Student: An arginine on a loop of ribonuclease T1, our target, lies within reach of a glutamate, an aspartate and a lysine from a 74-residue helical minibinder. How does it fit into the site?

The target sequence is: MRISPLISRIGGSAALIAALFVGGATAPAHADVGSICHTDLPSQAHDTLDLIEAGGPFPYPQDGSTFHNREGLLPPQDTGYYKEYTVETPGSPDRGARRIVTGDSHQEDYYTADHYASFDLVDYGC

The starting binder is: SPPLPKTFEEMREFAREQSEEVRNNPDKVEYYKEYMNEEKHRALHQEKDPENRLEIEKIYDEFWDVAEEVKKAQ

A model of the two together, with the target as the first chain:
């Protein structure tokens, strides 16, 4: 007869671990990203977004370069998913610290005013 | 990968060396642009001071200006 509870010891542990990982797949992504209403963006950020929609031409040769997300502040994605674009800083003698970083999804645009040290997701529903 | 430059003067020297490399290899200009953009972001990753981050960007922008001149000459 039978019954050692042999399967429950092994299967239970493995199933619990797998279930925990599956349940954790909805971990809060991007808790480090803030939000900014599109109407609160500076006008120069709107100028950049208009150029991105038009496909250029862009004022700086750096515009449209791959953003690699090395600090991991944005959602993790494959190389090439994010592109970076200059936002003009009025009166600045250089390209300044303002950028738009685009993702590959519809209306996925991030704004930084501090040279990639923090990002706000642009909210188009406000 | 080569080690990151440790000072702004070393970064300027590195950018000048890569500018000479792209002048000597104009058919590889897009490779050098991608390489130098990646190196810039590696340097930015290690630097937290806002003014130093802007200085890093300016140093690498000098390379970018050379790369654009090389591209236009093709």
């Amino acid at each position: 007869m039978r019954i050692s509870p042999l399967i429950s010891r092994i299967g239970g542990s493995a199933a619990l671990i797998a279930a925990l990982f599956v349940g954790g797949a909805t971990a809060p992504a991007h808790a480090d990203v803030g939000s900014i209403c599109h109407t609160d963006l500076p006008s120069q950020a709107h100028d950049t977004l208009d150029l991105i929609e038009a496909g250029g031409p862009f004022p700086y040769p750096q515009d449209g370069s791959t953003f690699h997300n090395r600090e991991g502040l944005l959602p993790p994605q494959d190389t090439g998913y994010y592109k970076e674009y200059t936002v003009e800083t009025p009166g600045s003698p250089d390209r300044g610290a303002r950028r738009i970083v685009t993702g590959d999804s519809h209306q996925e645009d991030y704004y930084t005013a501090d040279h990639y040290a923090s990002f706000d997701l642009v909210d188009y529903g406000c | 990968s080569p080690p990151l430059p440790k000072t702004f003067e070393e970064m300027r020297e590195f950018a000048r060396e890569q500018s000479e490399e792209v002048r000597n290899n104009p058919d590889k200009v897009e490779y050098y642009k991608e390489y130098m953009n990646e190196e810039k972001h590696r340097a930015l990753h290690q630097e937290k001071d806002p003014e130093n981050r802007l200085e890093i960007e300016k140093i690498y922008d000098e390379f970018w200006d050379v790369a654009e001149e090389v591209k236009k000459a093709q």

Tutor: That is target Arg95, which forms salt bridges with Glu57 and Asp61 on the binder's third helix and sits near the like charge of Lys40 on its second. The site is mostly loops, with target Glu84 and Arg99 contributed by strands. All the structures and binding outcomes we discuss come from computation, and none has been measured.

Student: The first step swaps binder leucine 54 to histidine. What happens?

Tutor: It is predicted to destabilize the complex severely. Leu54, on the third helix, rests against target Gly96 and Ala97, and with histidine the binder has no reliable placement. Those small residues offer backbone and a methyl group, a surface that probably suits leucine better than a polar ring. The starting design remains the incumbent, the best so far, on which each swap is made.

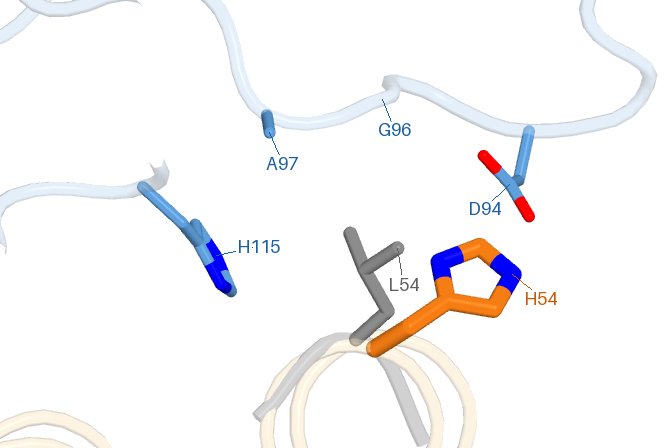
Leucine 54 to histidine is overlaid on the earlier pose near target Asp94, Gly96, Ala97 and His115, with the old side chain gray, the new one orange and target residues blue. Throughout, dashed lines are the polar contacts of just the one model drawn; the discussion ignores those that don't recur across predictions.

Student: What about histidine 45 to leucine, on the binder's second helix?

Tutor: That comes out far behind in the prediction. His45 lies against target Glu71, while the leucine variant cannot be positioned with confidence. A plausible reason is that an acidic side chain favors a neighbor able to hydrogen-bond, which leucine cannot do.

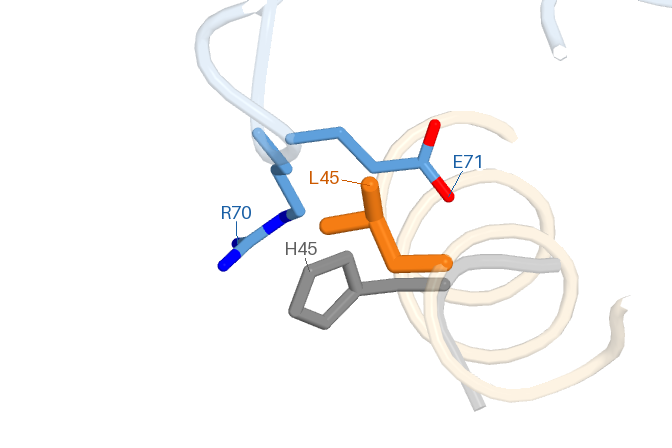
Histidine 45 to leucine is laid onto the earlier pose beside target Arg70 and Glu71.

Student: And binder glutamate 57 to lysine?

Tutor: Computed binding goes down sharply. Glu57 makes salt bridges with target Arg95 and Arg99, and both touches and hydrogen-bonds to target His115. With lysine, no dependable bound arrangement emerges, presumably because a positive charge now faces the arginines and attraction becomes repulsion.

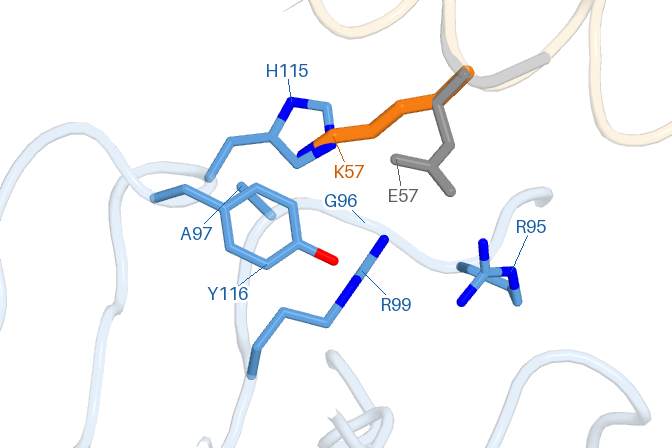
Glutamate 57 to lysine is superimposed on the earlier pose among target Arg95, Arg99 and His115.

Student: How does alanine 15 to valine, on the binder's first helix, fare?

Tutor: It brings a large predicted gain and becomes the incumbent. Neither alanine nor valine keeps up any contact with the target, although elsewhere binder Asn37 gains a hydrogen bond to target Glu84. The larger side chain might improve packing within the binder and steady the helices facing the target, but the contacts do not establish the cause.

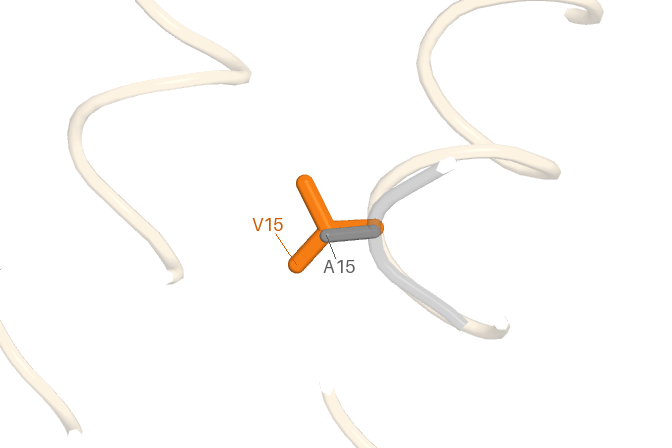
Alanine 15 to valine is shown with no target residue near enough to draw.

Student: With Val15 carried forward, what does binder tryptophan 64 to phenylalanine do?

Tutor: It comes out behind in the prediction, so the incumbent stands. Trp64, on the third helix, covers target Pro61 and Gln62, whereas phenylalanine reaches only Gln62. Binder Leu44 picks up contact with target His115, but that apparently does not make up for the smaller ring.

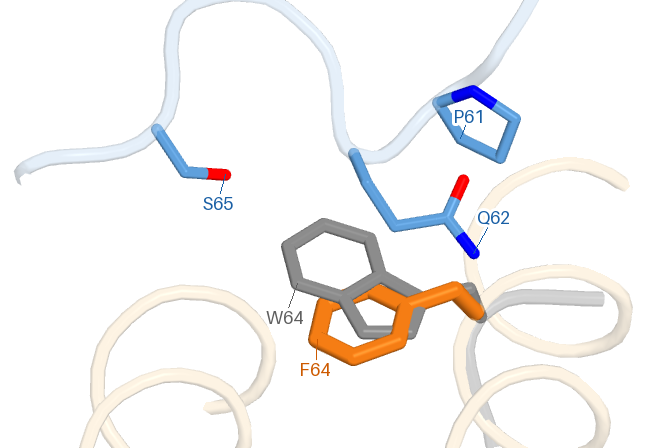
Tryptophan 64 to phenylalanine appears beside target Pro61, Gln62 and Ser65.

Student: What follows from binder leucine 54 to alanine?

Tutor: A large predicted loss. Leucine's fit against target Gly96 and Ala97 gives way to a complex whose geometry is uncertain. Alanine is nonpolar and comfortable in a helix, but it is probably too short to reach that loop.

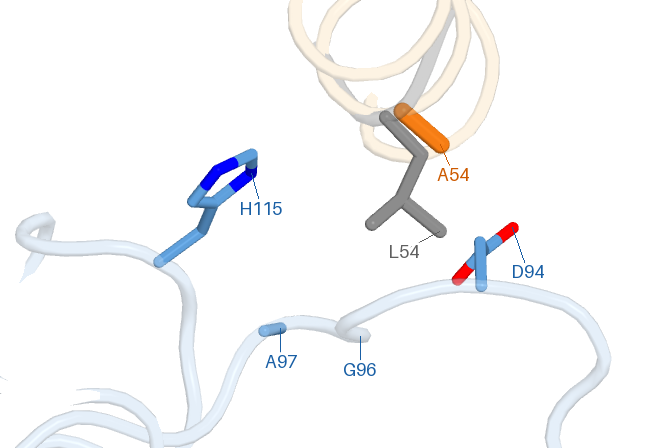
Leucine 54 to alanine is overlaid on the earlier pose near target Gly96 and Ala97.

Student: This step pairs glutamate 34 to serine with arginine 42 to tryptophan, both on the binder's second helix. What is the result?

Tutor: Together they are predicted to destabilize the complex greatly. In the incumbent, Glu34 hydrogen-bonds to target His68, and Arg42 leans on target Arg70 despite their shared charge. The variant has no trustworthy placement. Shortening the glutamate, adding a bulky ring or both could be responsible, and this step cannot separate them.

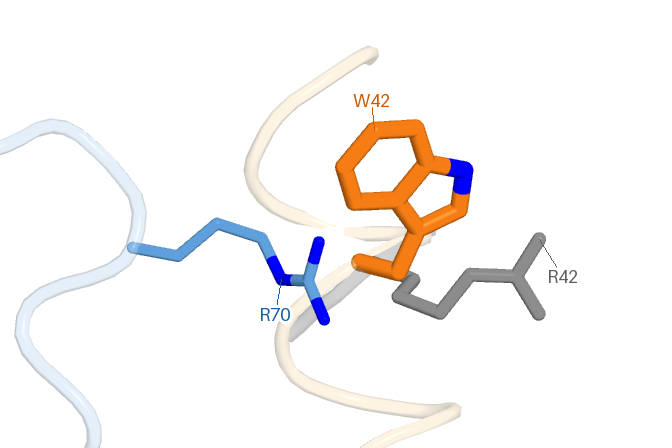
Arginine 42 to tryptophan is laid onto the earlier pose next to target Arg70.

Student: How about binder glutamate 57 to aspartate?

Tutor: Computed binding is about unchanged, and the incumbent keeps glutamate. Aspartate still pairs with target Arg95 and Arg99 and touches target His115, though its hydrogen bond to His115 is absent, as is the one from binder Asn37 to target Glu84. Set beside the lysine result, this suggests that negative charge matters more here than exact length.

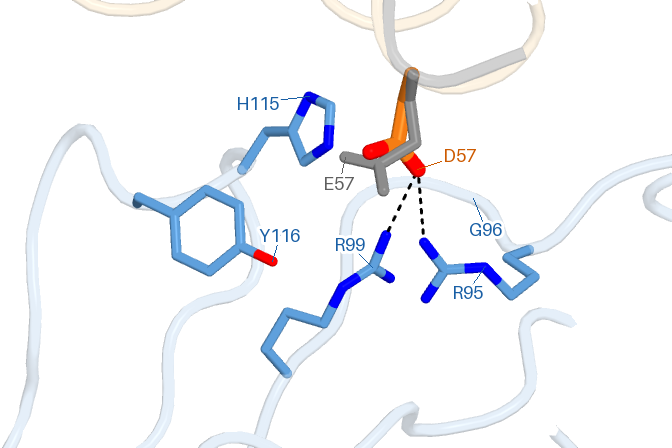
Glutamate 57 to aspartate is shown among target Arg95, Arg99 and His115.

Student: What if the binder takes arginine 42 to alanine along with tryptophan 64 to phenylalanine?

Tutor: The pair is predicted to stabilize the complex, and both swaps join Val15 in the new incumbent. Ala42 only grazes target Arg70, ending the close approach of like charges, while Phe64 again contacts target Gln62 without Pro61. Binder Lys33 now rests on target Pro61 and hydrogen-bonds to its backbone, and binder Glu34 gains a hydrogen bond to target Thr66.

Phenylalanine alone is a predicted loss on the same background, so the alanine probably supplies the benefit, perhaps by relieving repulsion. It is never tried alone, however, and the swaps may depend on each other.

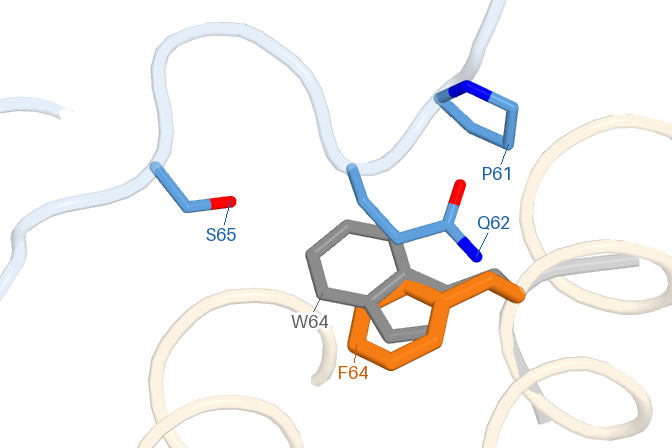
Tryptophan 64 to phenylalanine is drawn with target Pro61, Gln62 and Ser65.

Student: From that incumbent, where does binder aspartate 61 to methionine lead?

Tutor: Computed binding goes down steeply. Asp61, on the third helix, hydrogen-bonds to target Gln62 and forms a salt bridge with target Arg95. Methionine leaves the binder's position unresolved, likely because an uncharged, greasy chain cannot stand in for a carboxylate between these polar partners.

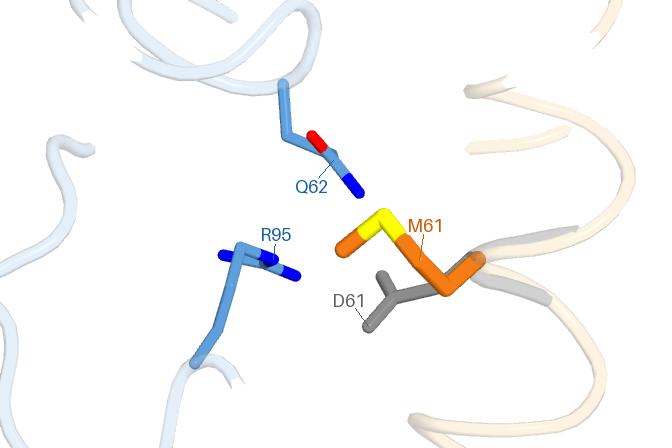
Aspartate 61 to methionine is superimposed on the earlier pose by target Gln62 and Arg95.

Student: And lysine 33 to glutamate together with leucine 44 to isoleucine, on the binder's second helix?

Tutor: This variant falls far behind in the prediction. Glu33 has no lasting target contact, whereas lysine engages target Pro61. Ile44 keeps leucine's contact with target His115 but loses target Tyr116, perhaps because it branches closer to the backbone. Binder Glu57 gains packing against target Arg95, but the hydrogen bonds from binder Glu34 to target Thr66 and from binder Asn37 to target Glu84 disappear. Neither swap can be singled out as the cause.

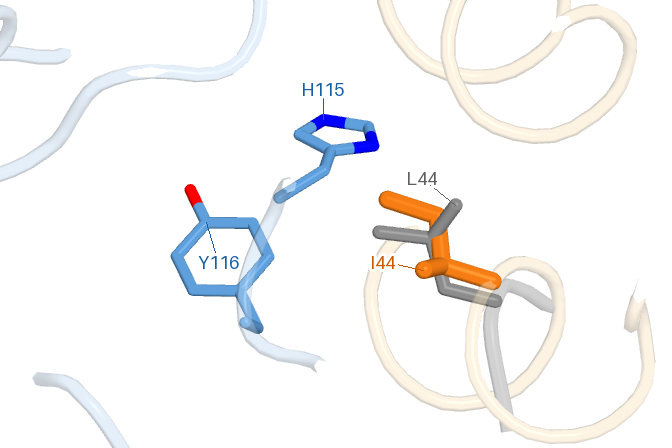
Leucine 44 to isoleucine appears beside target His115 and Tyr116.

Student: What does binder lysine 33 to methionine do on its own?

Tutor: It comes out roughly level in the prediction, so lysine stays. Methionine still lies against target Pro61 but cannot donate the hydrogen bond to its backbone. The same Glu34 and Asn37 hydrogen bonds vanish from the binder as in the previous step, which suggests that losing them does not by itself explain that large predicted loss.

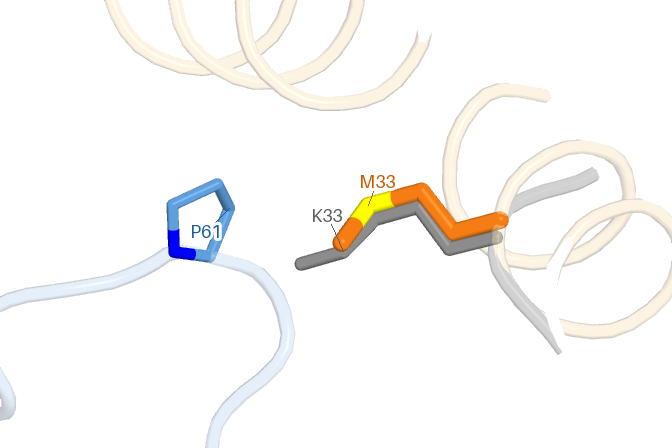
Lysine 33 to methionine is shown next to target Pro61.

Student: How does binder histidine 41 to arginine turn out?

Tutor: It is a heavy predicted loss. His41, on the second helix, nestles against target Phe67 and Tyr116 and hydrogen-bonds to target Glu84. Arginine could in principle pair with that glutamate, yet no convincing complex results. Its long chain may fit poorly where a compact ring sits among aromatic neighbors.

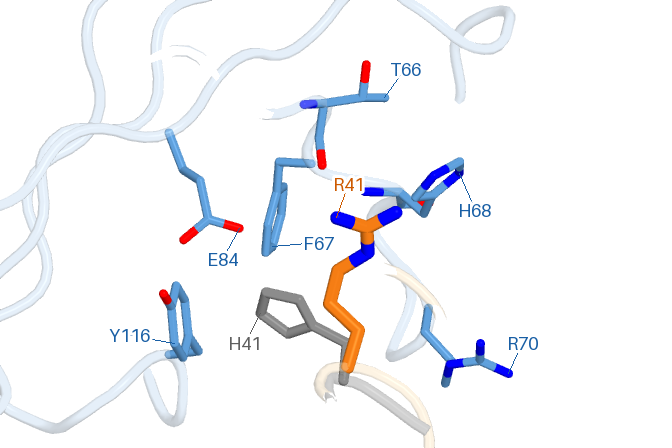
Histidine 41 to arginine is overlaid on the earlier pose near target Phe67, Glu84 and Tyr116.

Student: What about binder leucine 54 to tyrosine?

Tutor: The swap is predicted to destabilize the complex strongly. Tyrosine holds no consistent contact with the target, giving up leucine's packing on Gly96 and Ala97, and binder Asn37 loses its hydrogen bond to target Glu84. With histidine, alanine and tyrosine all far behind, this spot seems to need a medium-sized aliphatic side chain.

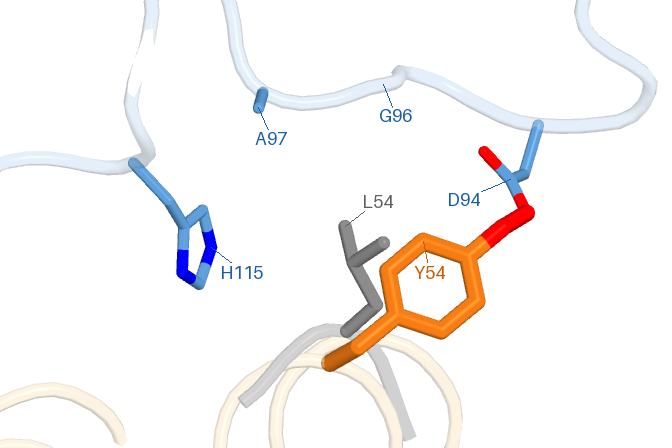
Leucine 54 to tyrosine is drawn with target Asp94, Gly96, Ala97 and His115.

Student: And binder phenylalanine 64 to threonine?

Tutor: Computed binding goes down a long way. Threonine touches target Pro61 as well as Gln62, where phenylalanine meets only Gln62, so its own contacts do not explain the result. Elsewhere, binder Lys33 lets go of target Pro61, and binder Glu34 loses its hydrogen bond to target Thr66. Both single swaps that shrink position 64 are predicted losses, suggesting that a broad aromatic surface helps.

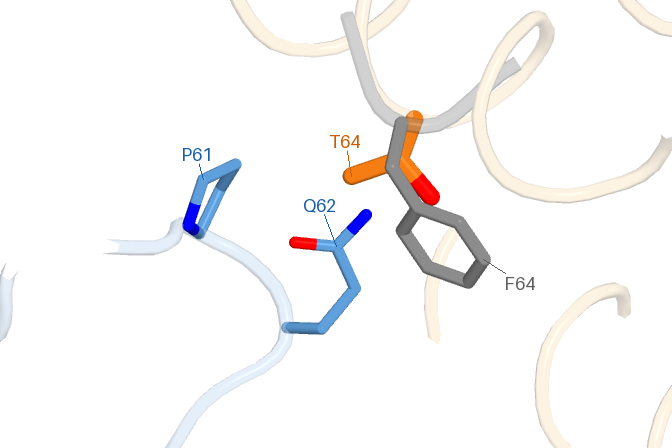
Phenylalanine 64 to threonine appears beside target Pro61 and Gln62.

Student: What happens with binder histidine 41 to glutamine?

Tutor: It lands far behind the incumbent in the prediction. In place of histidine's contacts with target Phe67, Tyr116 and Glu84, there is no reliably modelled interface. Glutamine, like arginine, can donate hydrogen bonds but lacks a ring, so the site probably favors histidine's combination of shape and polarity.

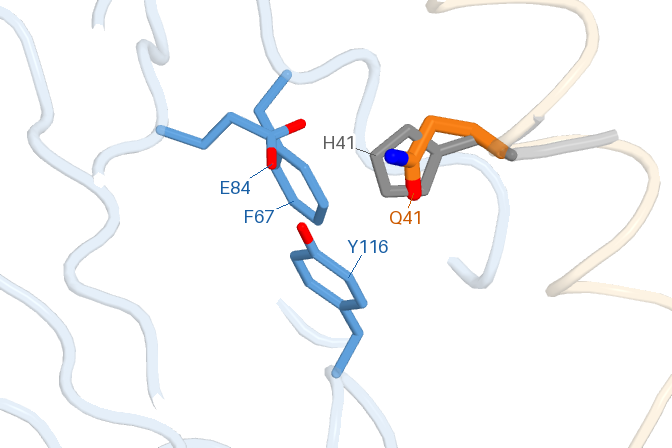
Histidine 41 to glutamine is laid onto the earlier pose among target Phe67, Glu84 and Tyr116.

Student: Which design is best overall?

Tutor: The incumbent carrying alanine 15 to valine, arginine 42 to alanine and tryptophan 64 to phenylalanine. It comes out far ahead of the start in the prediction, with a confidently modelled interface.

Its sequence is: SPPLPKTFEEMREFVREQSEEVRNNPDKVEYYKEYMNEEKHAALHQEKDPENRLEIEKIYDEFFDVAEEVKKAQ

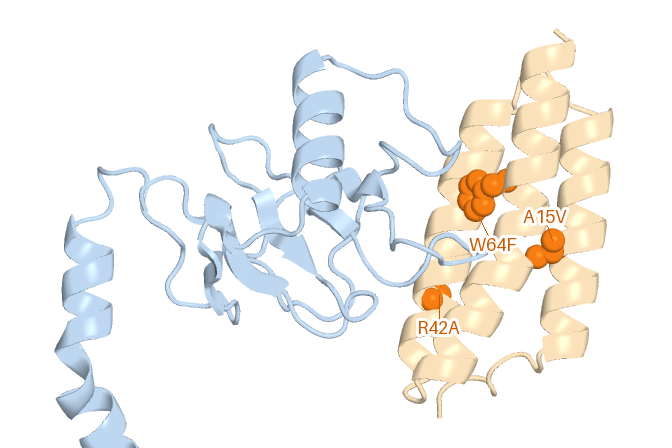
The whole final complex shows the target in pale blue and the binder in pale orange, with side chains that differ from the start as orange spheres.

Student: So what does this target want from a binder?

Tutor: On the binder's third helix, the predictions favor acidic residues facing the target's arginines: glutamate or aspartate at 57 for Arg95 and Arg99, and aspartate at 61 for Arg95 and Gln62. They also favor leucine at 54 against target Gly96 and Ala97, and an aromatic ring at 64 beside target Gln62.

On the second helix, they favor histidine at 41 among target Phe67, Tyr116 and Glu84, and histidine at 45 by target Glu71. A small residue at 42, opposite target Arg70, looks helpful, though that evidence comes from paired swaps. Position 33 accepts lysine or methionine, and away from the interface valine is preferred to alanine at 15.

The predictions argue against positive charge at binder position 57, nonpolar replacements at 45 or 61, rings or a very short chain at 54, threonine at 64, and flexible polar chains in place of the histidine ring at 41.